The target is an arsenate reductase from unclassified Betaproteobacteria.

Target sequence: MNINLFGIKTCDKVRSATKWLIANKINYHFIDLKSRKLQDAEINIWLKKISWEKIINKNSSTWRALSDDDKLKIVDCKSAKNLIIKQPLVMKRPIIEFGQQLIVGFSEKNFEDTFR

Starting minibinder sequence: GLTPEQREEQRRALQLIELERTDRLVNEQARAIGLSRGDPNFERVIYQLPDPIMAEVAAEMAVVAAAMQ

Backbone model:
Amino acid sequence: MNINLFGIKTCDKVRSATKWLIANKINYHFIDLKSRKLQDAEINIWLKKISWEKIINKNSSTWRALSDDDKLKIVDCKSAKNLIIKQPLVMKRPIIEFGQQLIVGFSEKNFEDTFR
Amino acid sequence: GLTPEQREEQRRALQLIELERTDRLVNEQARAIGLSRGDPNFERVIYQLPDPIMAEVAAEMAVVAAAMQ
Repeated sequence: MNINLFGIKTCDKVRSATKWLIANKINYHFIDLKSRKLQDAEINIWLKKISWEKIINKNSSTWRALSDDDKLKIVDCKSAKNLIIKQPLVMKRPIIEFGQQLIVGFSEKNFEDTFR
Repeated sequence: GLTPEQREEQRRALQLIELERTDRLVNEQARAIGLSRGDPNFERVIYQLPDPIMAEVAAEMAVVAAAMQ
């Protein structure tokens, strides 16, 4: 079963997640959000599995750099998707595709429950 | 040639080398800027760091691959 991990290599949670996967001999494909453009179709699939409110990281520097007016415009899947396409670093990281599952972030307990 | 299991092991070894080099880069930047890992400004600076130099990663991987044979 293919595992696609979207993130930034220097992000603490991404490094913790990849370290866990390597230690458990689990193969994954890394997708670098700094260089690879997200496609509309990918984000649509994610938003069918989890709400946009749970994908957007309002603690991210990308979100905090938005003006108050721009933050107020993010009110639904469409506006959130448009923001994510333009500024993918606004998302929680990592985003992991594993079969039909979408996993957001990293905790050792959640990974053990998911991959073991 | 390598077995499928050996190829997977080499792939994971490369990922580990890249991870360890990334850890060093993050730690070096942390010392240089004096910010704690919990500071939001630290994460913003860290997200702008360049990827590890792939030639160095590949050279280290060649050493690891030779040791696995």

All structures and binding effects described here are computed predictions, not measurements.

Q: If T22G/Y47F were adopted, would the models favor keeping it over the template, meaning the best design so far?

A: No, predicted binding declines. Binder T22, in helix 1, rests against target T10 and R15. Binder Y47, in helix 2, touches target I8, C11 and R93, and hydrogen bonds to R93 and, through backbone, to K34. The mutant cannot be placed reliably on the target. Glycine removes a side chain and tends to loosen a helix, while phenylalanine lacks tyrosine's hydroxyl, so either edit could be responsible.

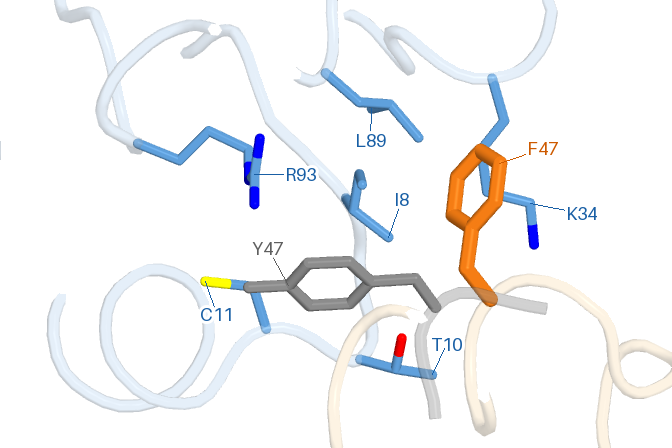
Y47F is overlaid on the template's pose near target T10, C11, K34 and R93, with the old side chain gray, the new one orange and target residues blue. Dashes in these pictures mark polar contacts in a single prediction; the text counts only contacts that most of the models share.

Q: Is predicted binding preserved in the R11A/E18D/D23R mutant?

A: No, it is greatly reduced. All three edits lie in binder helix 1, where R11 only grazes target N27, E18 forms a salt bridge with target K9, and D23 pairs with target R15 and K19. The mutant has no dependable pose. Aspartate shortens the reach toward K9, and arginine at 23 sets a positive charge against a positive patch. Repulsion is a plausible cause, though no edit is isolated.

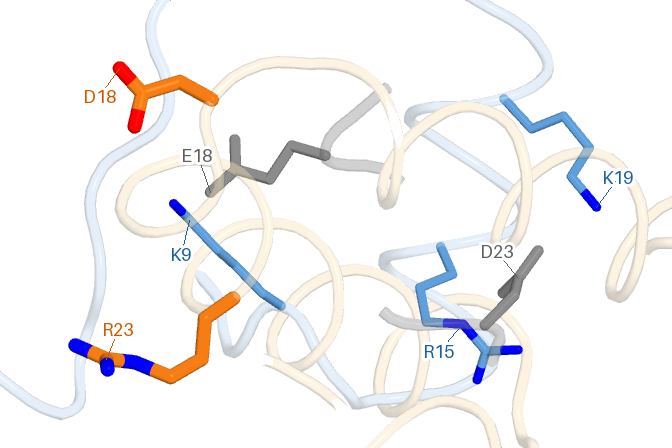
D23R and E18D are overlaid on the template's pose beside target K9, R15 and K19.

Q: How does Q15Y/Y47G compare with the template in predicted affinity?

A: It falls short. Binder Q15, in helix 1, lies against target I22 and Y28 and hydrogen bonds to the Y28 backbone. Tyrosine puts a rigid ring in place of that flexible amide, while glycine strips away the binder's Y47 ring in helix 2. The mutant's placement is uncertain, and the loss may come from either site.

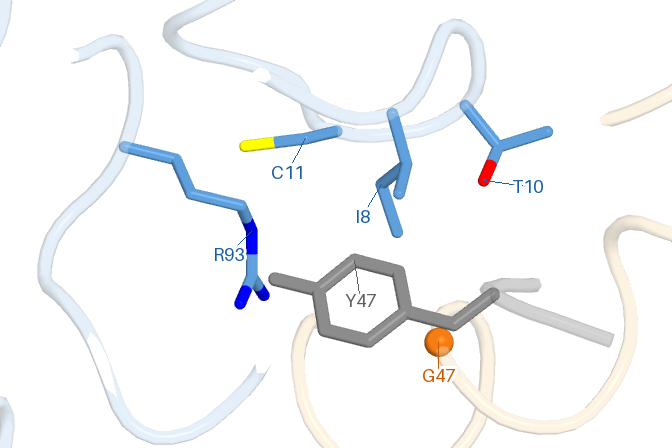
Y47G is shown with target I8, T10, C11 and R93.

Q: Would V26E be worth keeping for its predicted binding?

A: No, computed binding weakens. Binder V26, in helix 1, nestles against target T10 and R15. Glutamate might seem a natural partner for that arginine, yet no convincing complex emerges. The position probably suits a nonpolar side chain better than a charge that is costly to shield from water.

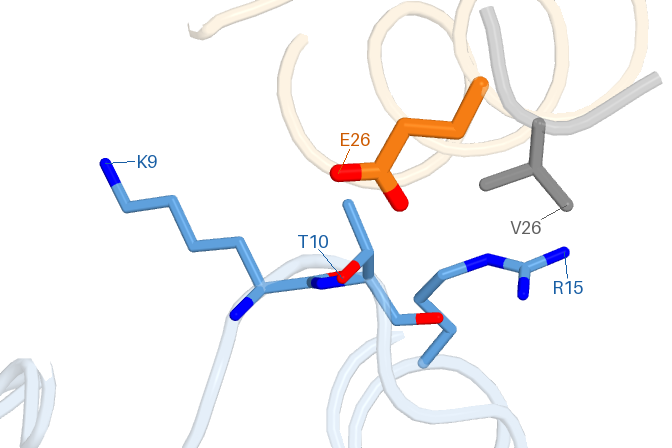
V26E is overlaid on the template's pose near target K9, T10 and R15.

Q: Does L19W/Y47N preserve predicted binding?

A: Yes, essentially, though without a gain, so the template stays. Binder L19, in helix 1, contacts target R15 and K19. Tryptophan there spreads over target K9, V14, R15 and T18 and hydrogen bonds to Y28. In helix 2, asparagine trades the contacts of Y47 for a hydrogen bond to target T10. Binder Q15 also loses target I22, and binder T22 and V26 lose target T10. Gains and losses appear to cancel.

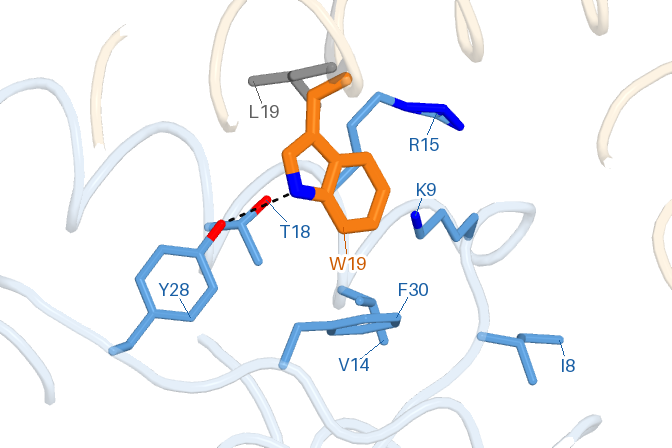
L19W is shown among target K9, V14, R15, T18 and Y28.

Q: Where does R11P/Q15S stand against the template in predicted affinity?

A: It falls far short, with no trustworthy pose. Binder R11 has little contact to lose, but proline at that position is likely to distort helix 1. Serine in place of binder Q15 may be too short to reach target I22 and Y28. The two effects cannot be separated here.

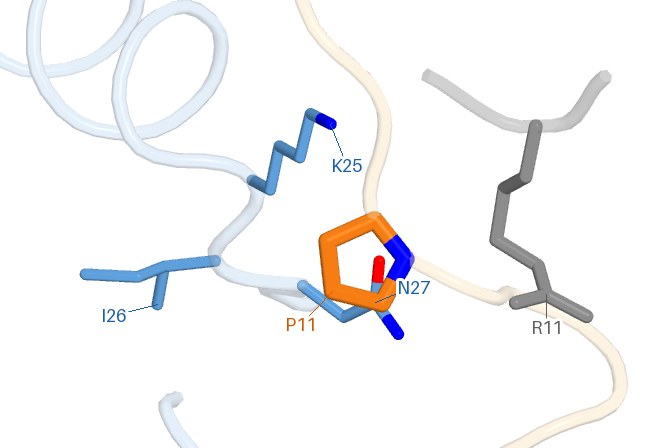
R11P is overlaid on the template's pose near target K25, I26 and N27.

Q: If V26A/D51N were adopted, would the predictions support keeping it?

A: No, modelled binding drops sharply and the pose becomes uncertain. Alanine offers target T10 and R15 less nonpolar surface than binder V26 does. Binder D51, in helix 2, only brushes target K34, but asparagine removes a negative charge near that lysine. Both changes could contribute.

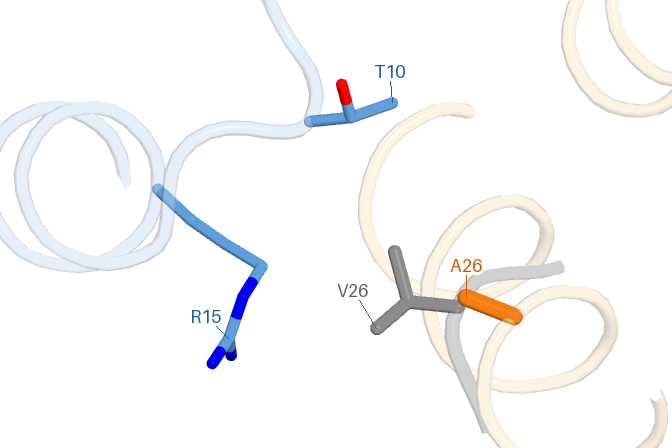
V26A is shown beside target T10 and R15.

Q: Is binding expected to be preserved in E18K/L19H?

A: No, it is predicted to be much weaker, and no reliable complex forms in the model. In binder helix 1, E18K turns a salt-bridge partner for target K9 into a like charge. L19H puts a polar ring where leucine meets target R15 and K19. The charge reversal is a reasonable suspect, but it is not tested alone.

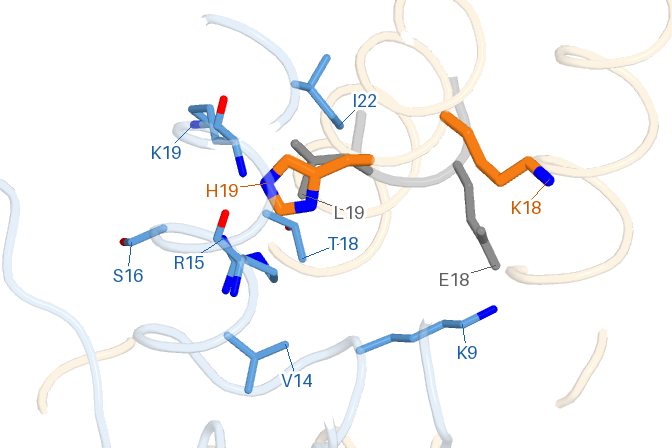
L19H and E18K are overlaid on the template's pose near target K9, R15, T18 and K19.

Q: How does the predicted affinity of Q15W/D23W compare with the template's?

A: It is far lower. Both edits put bulky rings on binder helix 1, and the mutant finds no clear placement. Tryptophan at 15 may crowd target I22 and Y28, while at 23 it gives up the acid that pairs with target R15 and K19.

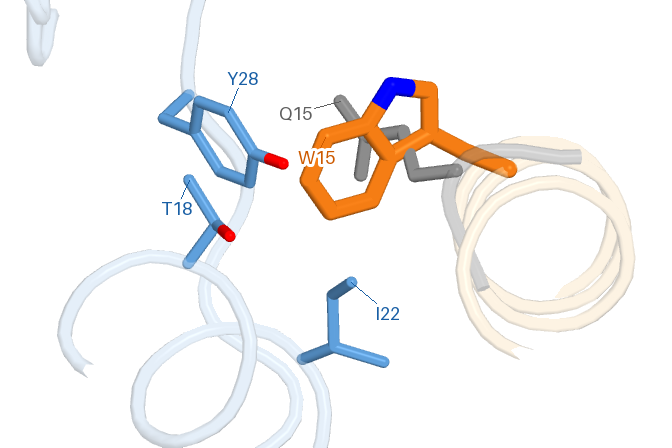
Q15W is overlaid on the template's pose beside target T18, I22 and Y28.

Q: Going by the models, would L19F be worth keeping?

A: No, predicted binding declines. Phenylalanine replaces the binder leucine that lies against target R15 and K19, and the pose is no longer dependable. Bulk alone is a poor explanation, since the larger tryptophan is accommodated alongside Y47N. The contacts leave the cause open.

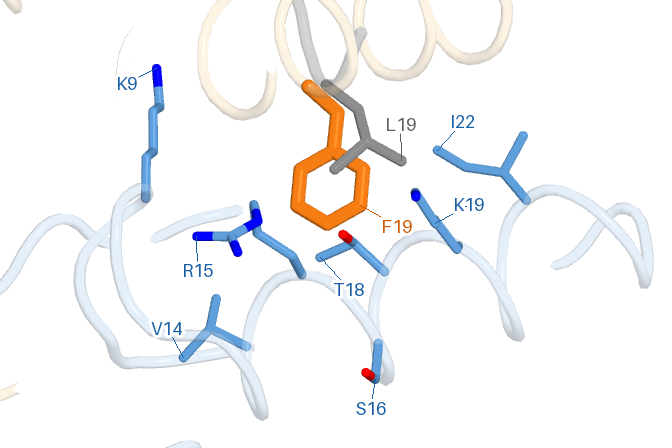
L19F is shown near target R15, T18, K19 and I22.

Q: Is predicted binding preserved in R12F/P50H?

A: It is preserved and improved, and this mutant becomes the template. Binder R12, in helix 1, touches target K25 and hydrogen bonds to N27. Phenylalanine gives up that bond but covers target I22, K25, I26 and N27, where a helix runs into a loop. In binder helix 2, P50 has no lasting contact, whereas histidine reaches target T10 and R15.

The pose shifts as well. Binder E9 gains a salt bridge with target K25 and binder L16 meets target K19, while binder Q15 loses its packing against target Y28 and binder E18 parts from target K9. Burying more surface with the rings may explain the gain, but neither edit can claim it alone.

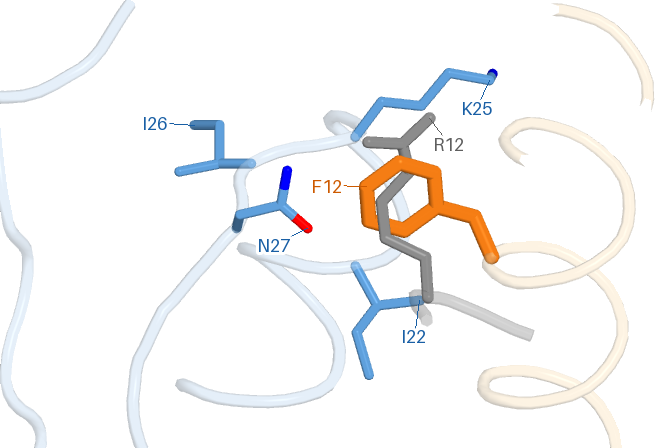
R12F is shown with target I22, K25, I26 and N27.

Q: How does P52I compare with this template in predicted affinity?

A: It outperforms the template and takes its place. Position 52, in binder helix 2, makes no consistent target contact as either proline or isoleucine, although binder Y47 now touches target C11. The effect is presumably indirect: replacing proline restores a backbone amide hydrogen and may let the helix sit more favorably.

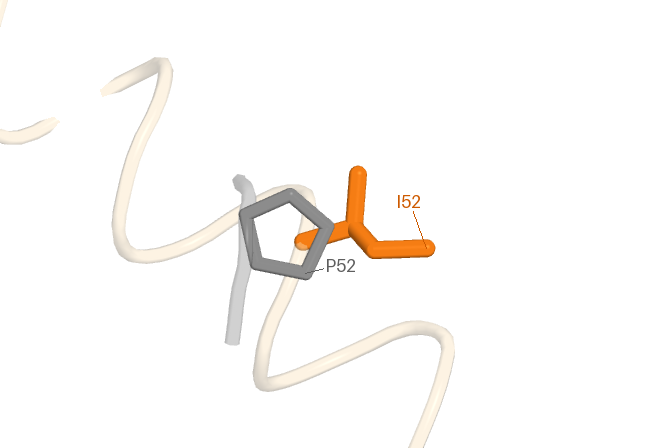
P52I is shown with no target residue close enough to draw.

Q: If L19V/E28K were adopted, would computed binding justify keeping it?

A: No, predicted binding declines. In the template, binder L19 touches target T18 and K19 and has a backbone hydrogen bond to R15. The shorter valine retains only K19. Position 28, also in binder helix 1, stays clear of the target with either charge. Binder Y47 loses target C11 and its hydrogen bond to R93, so a generally looser fit may be the cause.

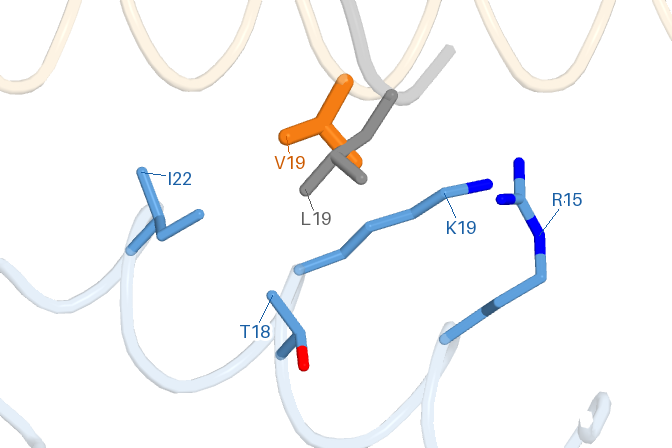
L19V, from the L19V/E28K mutant, is shown near target R15, T18, K19 and I22.

Q: Does L19V/V26I/E28R preserve predicted binding?

A: It preserves and improves it, and all three helix 1 edits pass into the template. Binder V19 now lies against target R15, T18 and K19. Binder V26 has no stable contact in the previous template, but the longer isoleucine reaches target T10. Binder R28 remains off the interface.

Binder E18 regains its salt bridge with target K9, and binder R44 meets target S61. On the other side of the balance, binder E9 and L16 lose packing contacts, and R37 in the binder's loop approaches the like-charged target R15. Because L19V appears in both this mutant and the preceding one, the difference points to V26I, arginine at 28, or their interplay with V19.

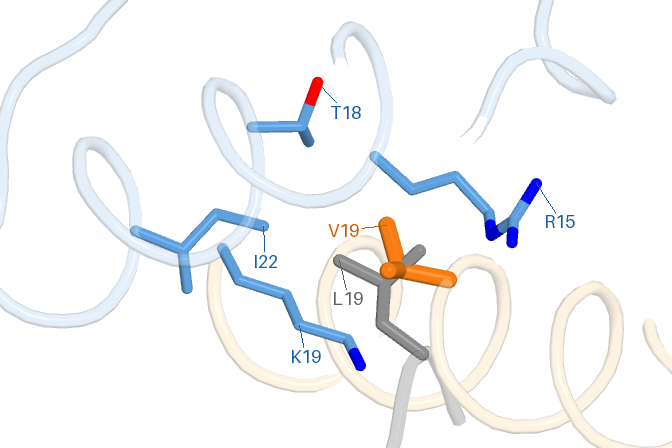
L19V, from the L19V/V26I/E28R mutant, is shown near target R15, T18, K19 and I22.

Q: What is the predicted affinity of Q15Y, relative to the template?

A: It is far lower. Binder Q15 sits against target I22, and with tyrosine the model cannot settle on a pose. This edit stands alone, so the loss belongs to position 15. A rigid ring probably fits poorly here, in keeping with the earlier tyrosine and tryptophan mutants.

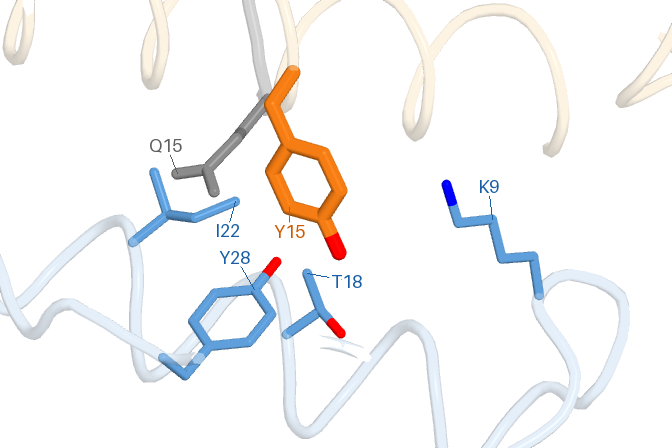
Q15Y is overlaid on the template's pose near target K9, T18, I22 and Y28.

Q: Would R44N be worth keeping for predicted binding?

A: Not especially; computed binding barely changes, and the template stays. Arginine and asparagine at this helix 2 position of the binder both touch target S61, suggesting that the contact needs neither length nor positive charge.

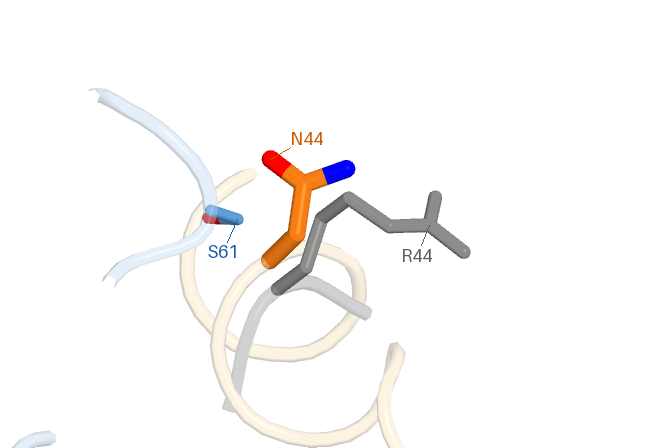
R44N is shown beside target S61.

Q: Which design is best overall?

A: It is the one carrying R12F/L19V/V26I/E28R/P50H/P52I. Its interface is modelled with confidence, and its predicted binding is far better than that of the starting design.

Final sequence: GLTPEQREEQRFALQLIEVERTDRLINRQARAIGLSRGDPNFERVIYQLHDIIMAEVAAEMAVVAAAMQ

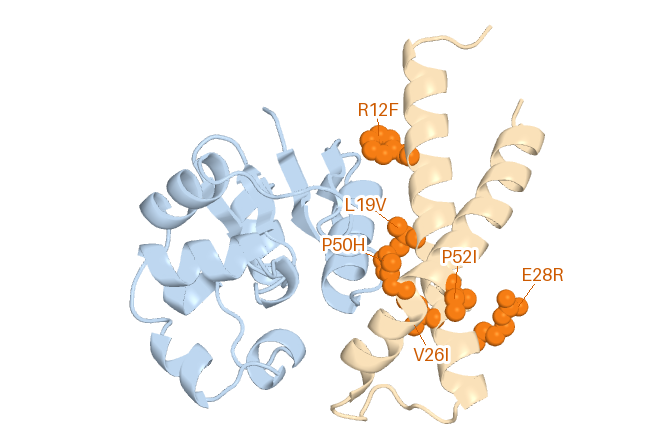
The whole final complex is shown with the target pale blue, the binder pale orange and the side chains that differ from the start as orange spheres.

Q: What does this target want from a binder?

A: The predictions favor nonpolar contacts along binder helix 1, supported by acids facing the target's basic residues. The best design has an aromatic ring at 12 over target I22 and K25 to N27, and glutamine at 15 against target I22. Binder V19 and T22 meet target R15, and binder I26 meets target T10. Valine at 19 depends on the edits that accompany it. Binder E18, D23, E43 and D51 form salt bridges with target K9, R15, R93 and K34, respectively.

In helix 2, the models favor keeping Y47 against target I8, K34 and L89, although asparagine is tolerated together with L19W. Binder H50 hydrogen bonds to target T10, which binder I53 and M54 also cover. Isoleucine is preferred to proline at 52 despite making no steady contact, and 44 accepts arginine or asparagine.

The clearest things to avoid, each predicted to weaken binding as a single edit, are tyrosine at 15, phenylalanine at 19 and glutamate at 26. Replacing the acids at 18, 23 or 51, or putting glycine or proline into the contacting helices, also looks unfavorable, though that evidence comes only from combined edits.